# Questions on an antibody Fv and an HNH endonuclease family protein

What is the target? It is an HNH endonuclease family protein from Microcystis, and the sequence shown may be one domain of it. Proteins of this family are typically nucleases that cut DNA.

Target sequence: MFNGKCAYCESKIIVVTYGAIEHFYPKSQYPDLTFTWENLLLSCDKCNDANHKGTNFPLDDITGNPLLIDPTDGVTDPNTHLEFVWDEMAKLASVYGRDRRGQIVEDLFDLNGMRGRKELINYRSQYIKRLLALLRLAKQGDSEVLSVLQEACQPGAEYYAFASIYILPHLPP

Where does the antibody sit? The site combines helix residues (Thr80, His81, Gln103, Glu106, Asp107), strand residues (Glu83, Val85, Asp87, Ser94, Tyr96, Gly97) and loop residues (Met89, Arg98, Asp99). It therefore offers acids, an exposed arginine and an aromatic ring close together.

What is the starting binder? It is an Fv, a VH paired with a VL, and residues are numbered sequentially along each chain.

Starting design: VH: EVQLQESGPSLVKPSQTLSLTCSVTGDSVTSDERSWIRKFPGNKLEYMGYIYPEGETVYHPSLKSRISITRDTSKNQYYLQLNSVTTEDTATYYCARLLSNYWGQGTSVTVSS VL: DIVLTQSPATLSVTPGDSVSLSCRASQSIRKYLHWYQQKSHESPRLLIKYAKHLLSGIPSRFSGSGSGTDFTLSINSVETEDFGMYFCQQTYSNPYTFGGGTKLEIK

Predicted structure:
């Protein structure tokens, strides 16, 4: 389901920590959903801490519906609400909300490191930069590098959203 | 290439329902947020509402009682329905993909007796 | 509703001039401000997203800046094809809103 990566930021968490099971609908606000299977997510410590997700569950002022995206509902593709921008000059992999739901994800989880998660954006940016460098080698015919890139472009890989936009379409046959 | 095309009547009588169709080609109607925007005489733009890829709709509060945005994925189309129109609904109506250069050409709708 | 106030309403310039168009929001919209150009009888054309990100295919003489409540679209050395209407738009809060527009016209 989550392939050992955080449901919110896509960073691998099983390699360095156990991850945390958390509630999509916070138990403090929705106590009758606390143990519903559909309400449980795998998340990293940073995305789940009180300064980020924690019990924050913003609602749309107009519809009253949750603004947060449930990555497990089988219907919602979180990536349709987000814009993934590679800045070639700055070598930064930035994530912007395309709409209000996407903006909540971007801000609440500090996906661009403006509130202390600079390690997240720095790691993500270096990872994408390395993939782009490898892409040049794969285009020159290096089959071992091509195999590595093909693995990095699998849906369960770290930062798949960026790889699917900036790497996958450019892979040699 | 992605293209959006509006179709529907150019003249609607007051109190009737305005119905417009946006035909999408080169892209799935569910791949992104799909919007209806109108431009009034005098160059004022209004974002009427949109439908999420998941099917949830968001409407401008002033229109909420009379607007409906729906879609038919088998035809790759989405629709605007605006009930109980008045002459103040006279505008050019656009369908568009959110935050993109994929807009229809616009269709001029006049509401008059 | 978040009100976007564009100024000036009309800007008359000679090709080659550099200009700045202002968009001010009634409350902070952070970076969720976008710029469109609309020429006569055409659909709006998106130039800049998220205050400063120039879309592919848009000439580099266009640039955007600002955050919070004050935003600027700059055109360095206006060309004859740049004349028309310019609208800002916010996607920070529903309902999304447009500014009233700035007409860029030949002097």
């Amino acid at each position: 389901m989550f392939n050992g990566k955080c449901a919110y930021c896509e960073s691998k968490i099983i390699v360095v920590t156990y991850g945390a099971i958390e509630h999509f609908y916070p138990k403090s606000q929705y106590p009758d959903l606390t143990f519903t299977w559909e309400n449980l997510l795998l998340s990293c410590d940073k995305c789940n801490d009180a300064n980020h997700k924690g019990t924050n569950f913003p609602l749309d002022d107009i519809t009253g519906n949750p603004l947060l995206i449930d990555p497990t509902d089988g219907v919602t593709d979180p990536n349709t609400h987000l814009e993934f921008v590679w800045d070639e000059m700055a070598k930064l992999a930035s994530v912007y909300g395309r709409d209000r739901r996407g903006q909540i994800v971007e801000d609440l989880f500090d996906l661009n490191g403006m509130r202390g998660r600079k390690e997240l954006i720095n790691y993500r940016s270096q990872y994408i930069k390395r993939l782009l460098a490898l892409l040049r080698l794969a285009k020159q015919g290096d089959s071992e590098v091509l195999s590595v890139l093909q693995e990095a472009c699998q849906p369960g890989a770290e930062y798949y959203a960026f790889a699917s936009i900036y790497i996958l379409p450019h892979l040699p046959p | 290439e992605v293209q959006l095309q509006e179709s529907g009547p150019s003249l609607v009588k007051p109190s009737q329902t305005l119905s417009l169709t946006c035909s999408v080609t080169g892209d799935s109607v569910t791949s992104d947020e799909r919007s209806w925007i109108r431009k009034f005489p005098g160059n004022k733009l209004e974002y009427m509402g949109y439908i999420y890829p998941e099917g949830e709709t968001v409407y401008h509060p002033s229109l909420k009682s009379r607007i409906s945005i729906t879609r038919d994925t088998s035809k790759n189309q989405y629709y605007l329905q605006l009930n109980s129109v008045t002459t103040e609904d006279t505008a050019t109506y656009y369908c568009a993909r959110l935050l993109s250069n994929y807009w229809g050409q616009g269709t001029s709708v006049t509401v008059s007796s | 509703d978040i009100v976007l106030t564009q100024s000036p309403a009309t800007l008359s310039v000679t090709p080659g001039d550099s200009v700045s168009l202002s968009c001010r929001a009634s409350q902070s919209i952070r970076k969720y401000l976008h710029w469109y150009q609309q020429k006569s009888h055409e659909s709006p054309r998106l130039l800049i997203k998220y205050a400063k990100h120039l879309l592919s295919g848009i000439p580099s003489r266009f640039s955007g800046s600002g955050s919070g409540t004050d935003f600027t679209l700059s055109i360095n050395s206006v060309e004859t094809e740049d004349f028309g209407m310019y609208f800002c738009q916010q996607t920070y809060s529903n309902p999304y809103t447009f500014g009233g527009g700035t007409k860029l016209e030949i002097k």

In its model, VH Asp32 forms a salt bridge with target Arg98, while VH Glu33 sits uncomfortably near target Asp99, another acid. On the VL side, Arg30, Lys31 and Lys49 pair with target Asp107, Glu106 and Glu83, and Tyr50 and His53 gather around target Tyr96.

Every structure and every verdict on binding below is inferred by computation; nothing has been measured. Each mutant is compared with the working design, the best one found up to that point.

## VL His53Trp

Problem: I'm sorry to bother you, but could you say whether VL His53Trp, in CDR-L2, is a favourable change for binding the target?

Solution: No, it is predicted to be unfavourable. In the working design, His53 hydrogen-bonds to target Tyr96 and rests against its ring. The model gives Trp53 no reliable placement, so its contacts can't be read. The much larger indole may not fit where the histidine did, but that is only an inference. His53 stays.

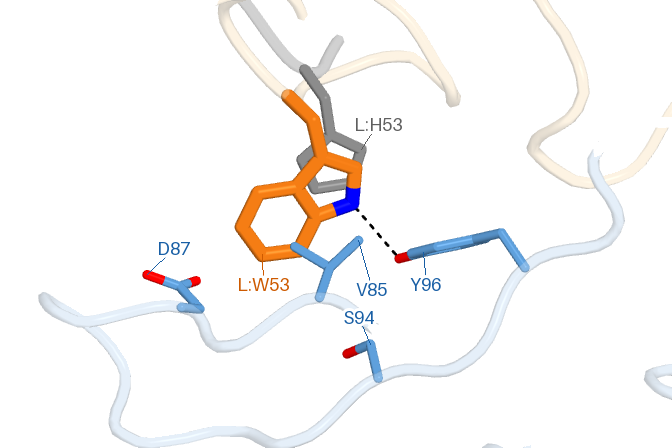
Close-up of VL His53Trp, with the old side chain in gray, the new one in orange and target Val85, Asp87, Ser94 and Tyr96 in blue. Dashes in these pictures mark polar contacts in a single prediction; the text follows the consensus of the predictions, so the two can differ.

## VH Glu54Asp

Problem: Would the VH Glu54Asp mutant, altered in CDR-H2, bind the target weaker than the working design, or stronger?

Solution: Weaker, most likely, according to the prediction. Glu54 hydrogen-bonds to target His81. Aspartate keeps the negative charge on a shorter side chain, and the model doesn't place it dependably. Lost reach is a plausible reason, though no contacts are available to confirm it. Glu54 is kept.

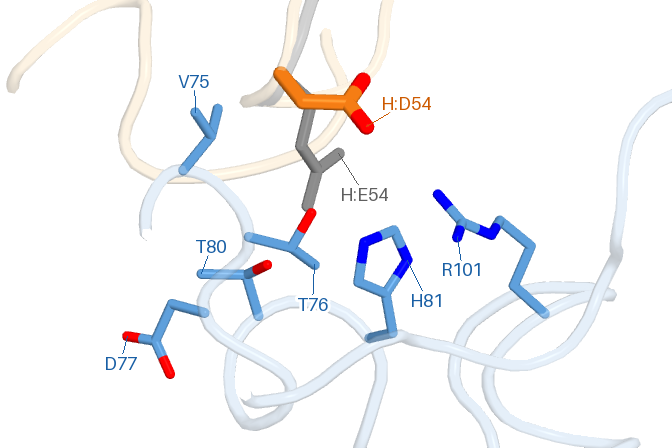
Close-up of VH Glu54Asp, the variant laid onto the earlier design's pose, with target Val75, Thr76, Asp77, Thr80, His81 and Arg101.

## VL Tyr96Arg

Problem: Will the target be bound less tightly after VL Tyr96Arg, a substitution in CDR-L3?

Solution: No, it should be bound far more tightly, by prediction. The tyrosine side chain hydrogen-bonds to the backbone of target Arg100; the arginine side chain does so to the backbone of target Arg98 instead. Arginine is long and rich in hydrogen-bonding groups, which probably helps it serve here. Still, one hydrogen bond replaces another, so the contacts don't explain so large a gain. Arg96 joins the working design.

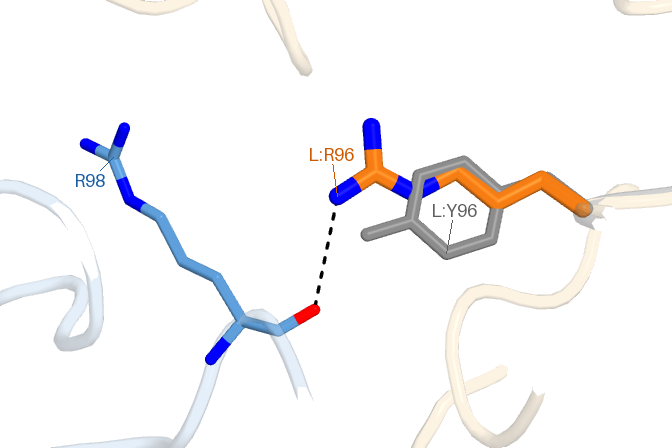
Close-up of VL Tyr96Arg, the old binder laid onto the new pose, with target Arg98.

## VH Glu33Trp

Problem: Could you say whether VH Glu33Trp, in CDR-H1, is a favourable change for binding the target?

Solution: No, the prediction is strongly unfavourable. Glu33 does little in the working design, making only marginal contact with target Thr80 and Arg98, so there is not much to lose at this position. Trp33 has no trustworthy position in the model, and the contacts leave the large penalty unexplained. Glu33 remains.

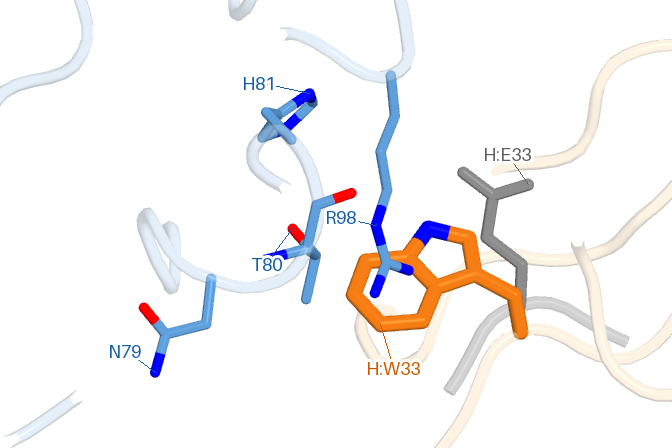
Close-up of VH Glu33Trp, the variant laid onto the earlier design's pose, with target Asn79, Thr80, His81 and Arg98.

## VH Leu98Tyr

Problem: Would the VH Leu98Tyr mutant, changed in CDR-H3, bind the target weaker than the working design, or stronger?

Solution: Stronger, most likely, on the computed ranking. Leu98 lies against target Arg98 alone, whereas Tyr98 covers both Arg98 and target Glu83. Nearby, VH Tyr52 comes to rest on target Thr80 and VL Lys49 on target Val85. The larger aromatic side chain probably offers more surface to this patch. Tyr98 is carried forward alongside VL Arg96.

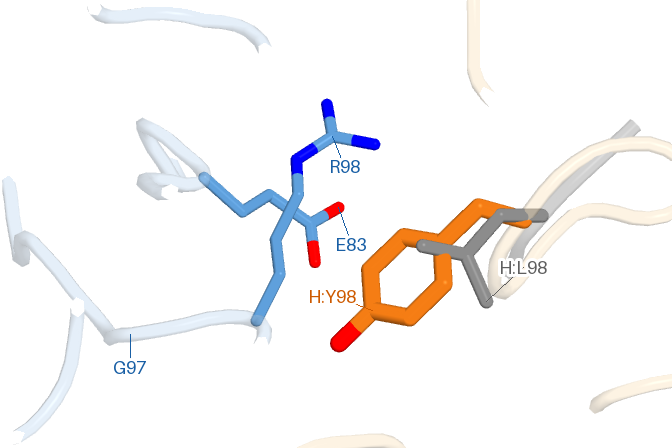
Close-up of VH Leu98Tyr, with target Glu83, Gly97 and Arg98.

## VH Glu54Met

Problem: Will the target be bound less tightly after VH Glu54Met, a second substitution at this CDR-H2 position?

Solution: No, about equally tightly, as far as the prediction can tell. Glu54 now hydrogen-bonds to target Thr80 and to the backbone of target Asp77, and also touches Thr80. Met54 keeps no lasting contact. Elsewhere the changes are mixed: VL Lys31 gains a salt bridge with target Glu106, while VL His53 loses its hydrogen bond to target Tyr96. These shifts may offset one another. With no predicted advantage, methionine is not adopted.

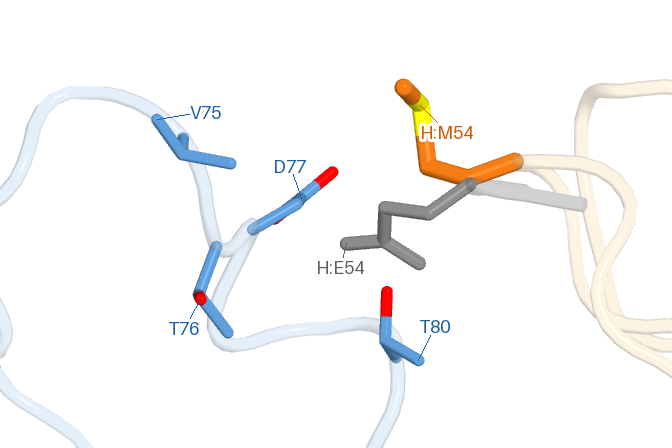
Close-up of VH Glu54Met, with target Val75, Thr76, Asp77 and Thr80.

## VL Tyr32His

Problem: Could you say whether VL Tyr32His, in CDR-L1, is a favourable change for binding the target?

Solution: No, it is predicted to be unfavourable. Tyr32 lies against target Tyr96 and Gln103 and hydrogen-bonds to target Glu106. His32 keeps the Gln103 and Glu106 contacts and adds a hydrogen bond to the backbone of target Gly97, but it no longer touches Tyr96. The smaller ring probably gives up useful aromatic contact that the added hydrogen bond doesn't repay. Tyr32 stays.

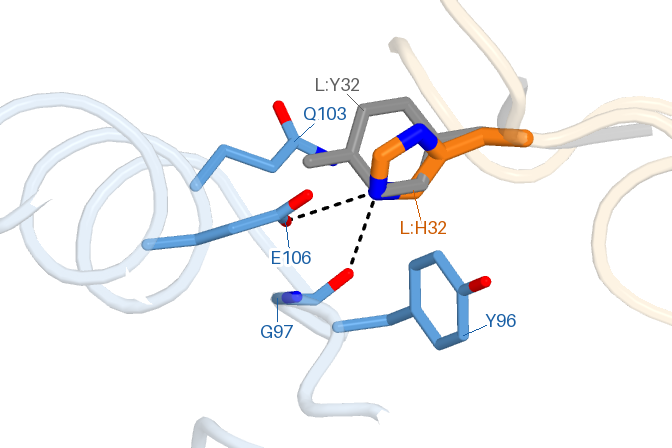
Close-up of VL Tyr32His, with target Tyr96, Gly97, Gln103 and Glu106.

## VL Tyr50Phe

Problem: Would the VL Tyr50Phe mutant, altered in CDR-L2, bind the target weaker than the working design, or stronger?

Solution: Weaker, most likely, in the model's estimate. Tyr50 hydrogen-bonds to target Glu83 and rests on Glu83, Val85 and Tyr96. Phe50 keeps all of that packing but, lacking the hydroxyl, loses the hydrogen bond. This is the likeliest reason for the drop, although other contacts shift too, including the loss of VH Tyr98 from Glu83. Tyr50 is retained.

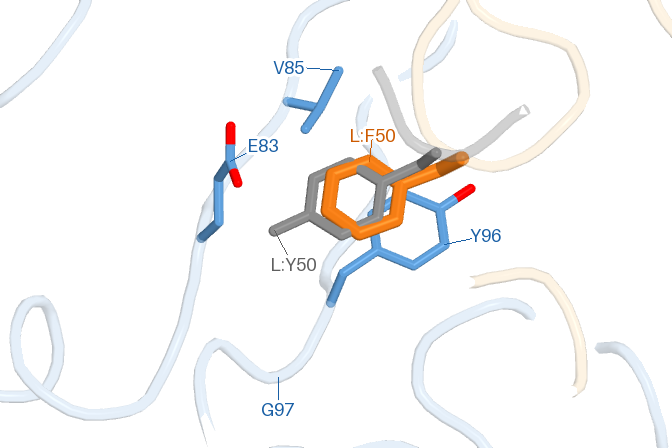
Close-up of VL Tyr50Phe, with target Glu83, Val85, Tyr96 and Gly97.

## VL Tyr50Val

Problem: Will the target be bound less tightly after VL Tyr50Val, at the same CDR-L2 position?

Solution: Yes, far less tightly, by prediction. Valine has neither the hydroxyl that reaches target Glu83 nor the ring that lies over Glu83, Val85 and Tyr96. The model can't settle on a placement for it, so the new contacts are unknown. Losing both features at once plausibly accounts for the large penalty. Tyr50 stays again.

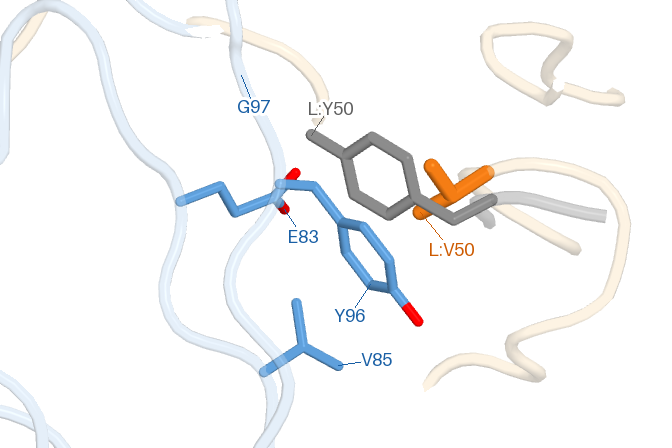
Close-up of VL Tyr50Val, with target Glu83, Val85, Tyr96 and Gly97.

## VL Arg96Lys

Problem: Could you say whether VL Arg96Lys, in CDR-L3, is a favourable change for binding the target?

Solution: No, the prediction is unfavourable. Arg96 hydrogen-bonds to the backbone of target Arg98, and Lys96 finds no stable partner. Both side chains are positively charged, so charge alone probably isn't what this position supplies; arginine's extra hydrogen-bonding capacity seems to matter. VH Tyr52 and VH Tyr98 also lose contacts, with target Thr80 and Glu83, which may contribute. Arg96 is kept.

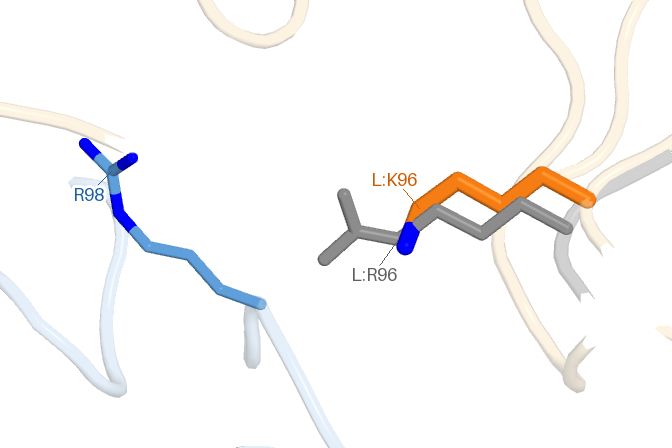
Close-up of VL Arg96Lys, with target Arg98.

## VH Tyr98Phe

Problem: Would the VH Tyr98Phe mutant, changed in CDR-H3, bind the target weaker than the working design, or stronger?

Solution: Probably neither; the two are predicted to be roughly equal. Tyr98 and Phe98 both lie against target Glu83 and Arg98. The hydroxyl makes no recorded contact with the target, so its removal would be expected to cost little. A few new VL contacts, such as Arg30 with target Glu106, bring no clear gain. Tyr98 stays in the working design.

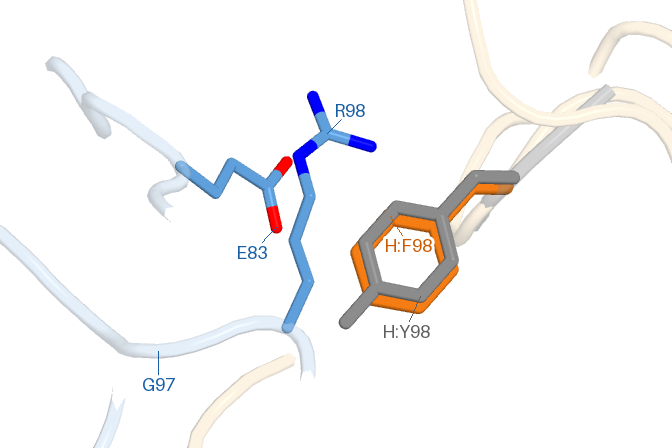
Close-up of VH Tyr98Phe, with target Glu83, Gly97 and Arg98.

## VH Glu33Trp, with VH Tyr98 present

Problem: Will the target be bound less tightly after VH Glu33Trp, now that the working design carries VH Tyr98 as well as VL Arg96?

Solution: No, more tightly, the prediction says. Glu33 only grazes target Arg98. Trp33 hydrogen-bonds to the backbone of target Thr80 and lies across Arg98 and Asp99. An aromatic surface thus replaces an acid that was doing little, which probably outweighs the contacts lost by VH Glu54 and VH Tyr98. The same substitution fared badly before Tyr98 was present, so context may matter, though the contacts don't show how. Trp33 is carried forward.

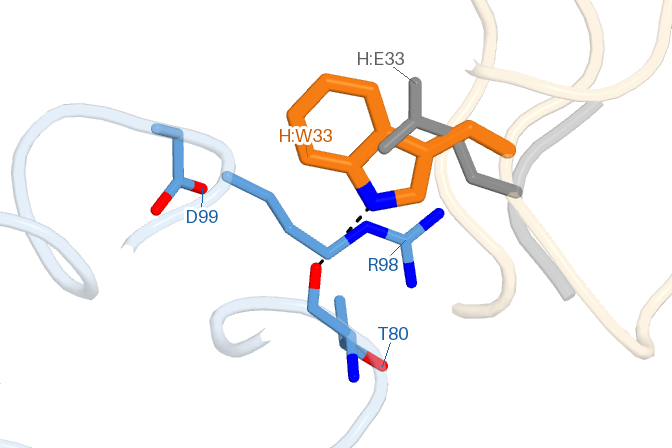
Close-up of VH Glu33Trp, with target Thr80, Arg98 and Asp99.

## VH Asp32Leu

Problem: Could you say whether VH Asp32Leu, in CDR-H1, is a favourable change for binding the target?

Solution: No, it is predicted to be strongly unfavourable. Asp32 forms a salt bridge with target Arg98. Leucine has no charge and can't replace it, and the model offers no dependable position for the new side chain. Leaving Arg98 without its acidic partner is the probable cause. Asp32 stays.

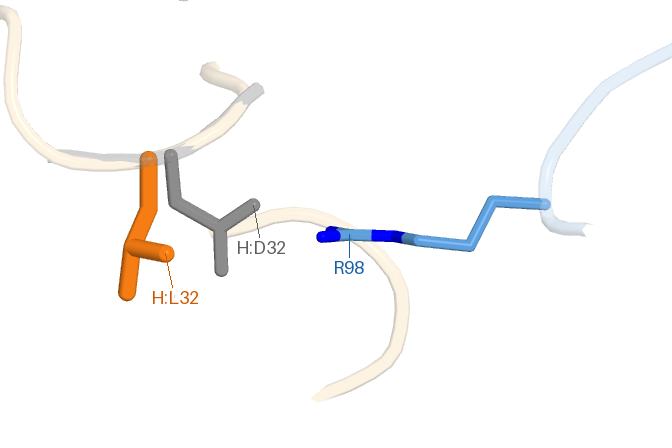
Close-up of VH Asp32Leu, the variant laid onto the earlier design's pose, with target Arg98.

## VL Tyr32Ser

Problem: Would the VL Tyr32Ser mutant, altered in CDR-L1, bind the target weaker than the working design, or stronger?

Solution: Far weaker, most likely, by the computed ranking. Tyr32 touches target Tyr96 and Gln103 and hydrogen-bonds to target Glu106. Serine has a hydroxyl but no ring, and it is much smaller. Its placement is unresolved, but the loss of aromatic surface is a reasonable explanation. Tyr32 is retained.

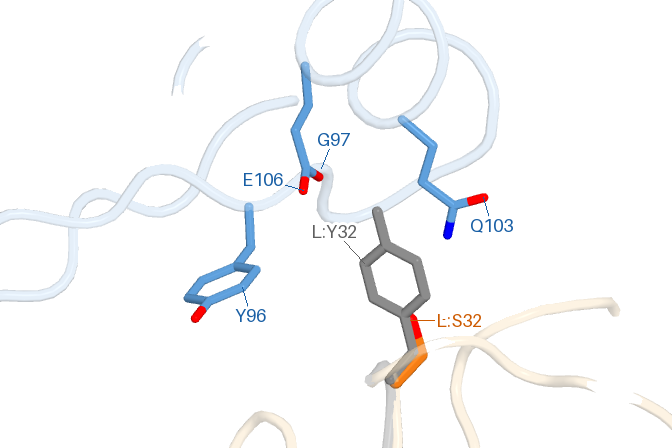
Close-up of VL Tyr32Ser, the variant laid onto the earlier design's pose, with target Tyr96, Gly97, Gln103 and Glu106.

## The overall best design

Which design finishes first? It is the one carrying VL Tyr96Arg, VH Leu98Tyr and VH Glu33Trp, predicted to bind far better than the start. Its modelled interface deserves only moderate confidence.

Final design: VH: EVQLQESGPSLVKPSQTLSLTCSVTGDSVTSDWRSWIRKFPGNKLEYMGYIYPEGETVYHPSLKSRISITRDTSKNQYYLQLNSVTTEDTATYYCARYLSNYWGQGTSVTVSS VL: DIVLTQSPATLSVTPGDSVSLSCRASQSIRKYLHWYQQKSHESPRLLIKYAKHLLSGIPSRFSGSGSGTDFTLSINSVETEDFGMYFCQQTYSNPRTFGGGTKLEIK

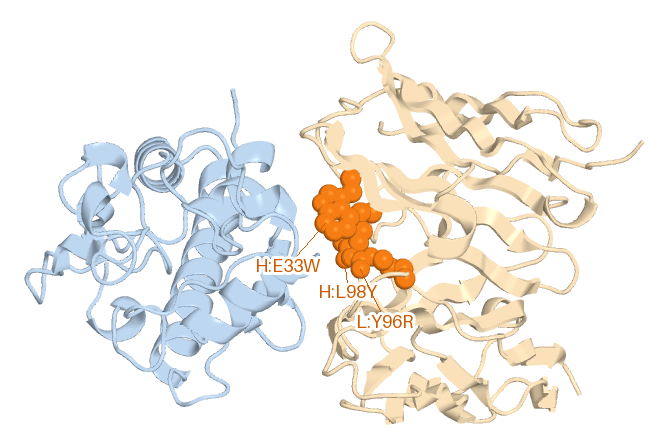
The whole final complex, with the target in pale blue, the binder in pale orange and the side chains that differ from the start as orange spheres.

## What this target wants from a binder

Which positions carry the interface? On VH, the predictions favor an acid at position 32 to pair with target Arg98. At position 33 they favor tryptophan over glutamate once Tyr98 is present, but not before. At position 98 an aromatic ring is preferred to leucine, with or without a hydroxyl. Tyr98 has no listed contact in the final model, however, so its role there is uncertain.

On VL, tyrosine is favored at position 50, where it offers both a ring for target Tyr96 and a hydroxyl for target Glu83. Tyrosine is also favored at position 32, beside Tyr96, Gln103 and Glu106. Position 96 favors arginine over tyrosine or lysine, apparently for its hydrogen bonding rather than its charge alone. His53 is preferred to tryptophan, and Lys49 keeps a salt bridge with Glu83, though no substitution tests it.

What should be avoided? The predictions speak against removing the acid at VH 32, shrinking the tyrosines at VL 32 and 50, and adding bulk at VL 53. VH 54 is more tolerant: methionine is about as good as glutamate, while the shorter aspartate looks worse. Since VH Glu33Trp changes its verdict with its surroundings, a substitution that fails in one design may merit another look in a later one.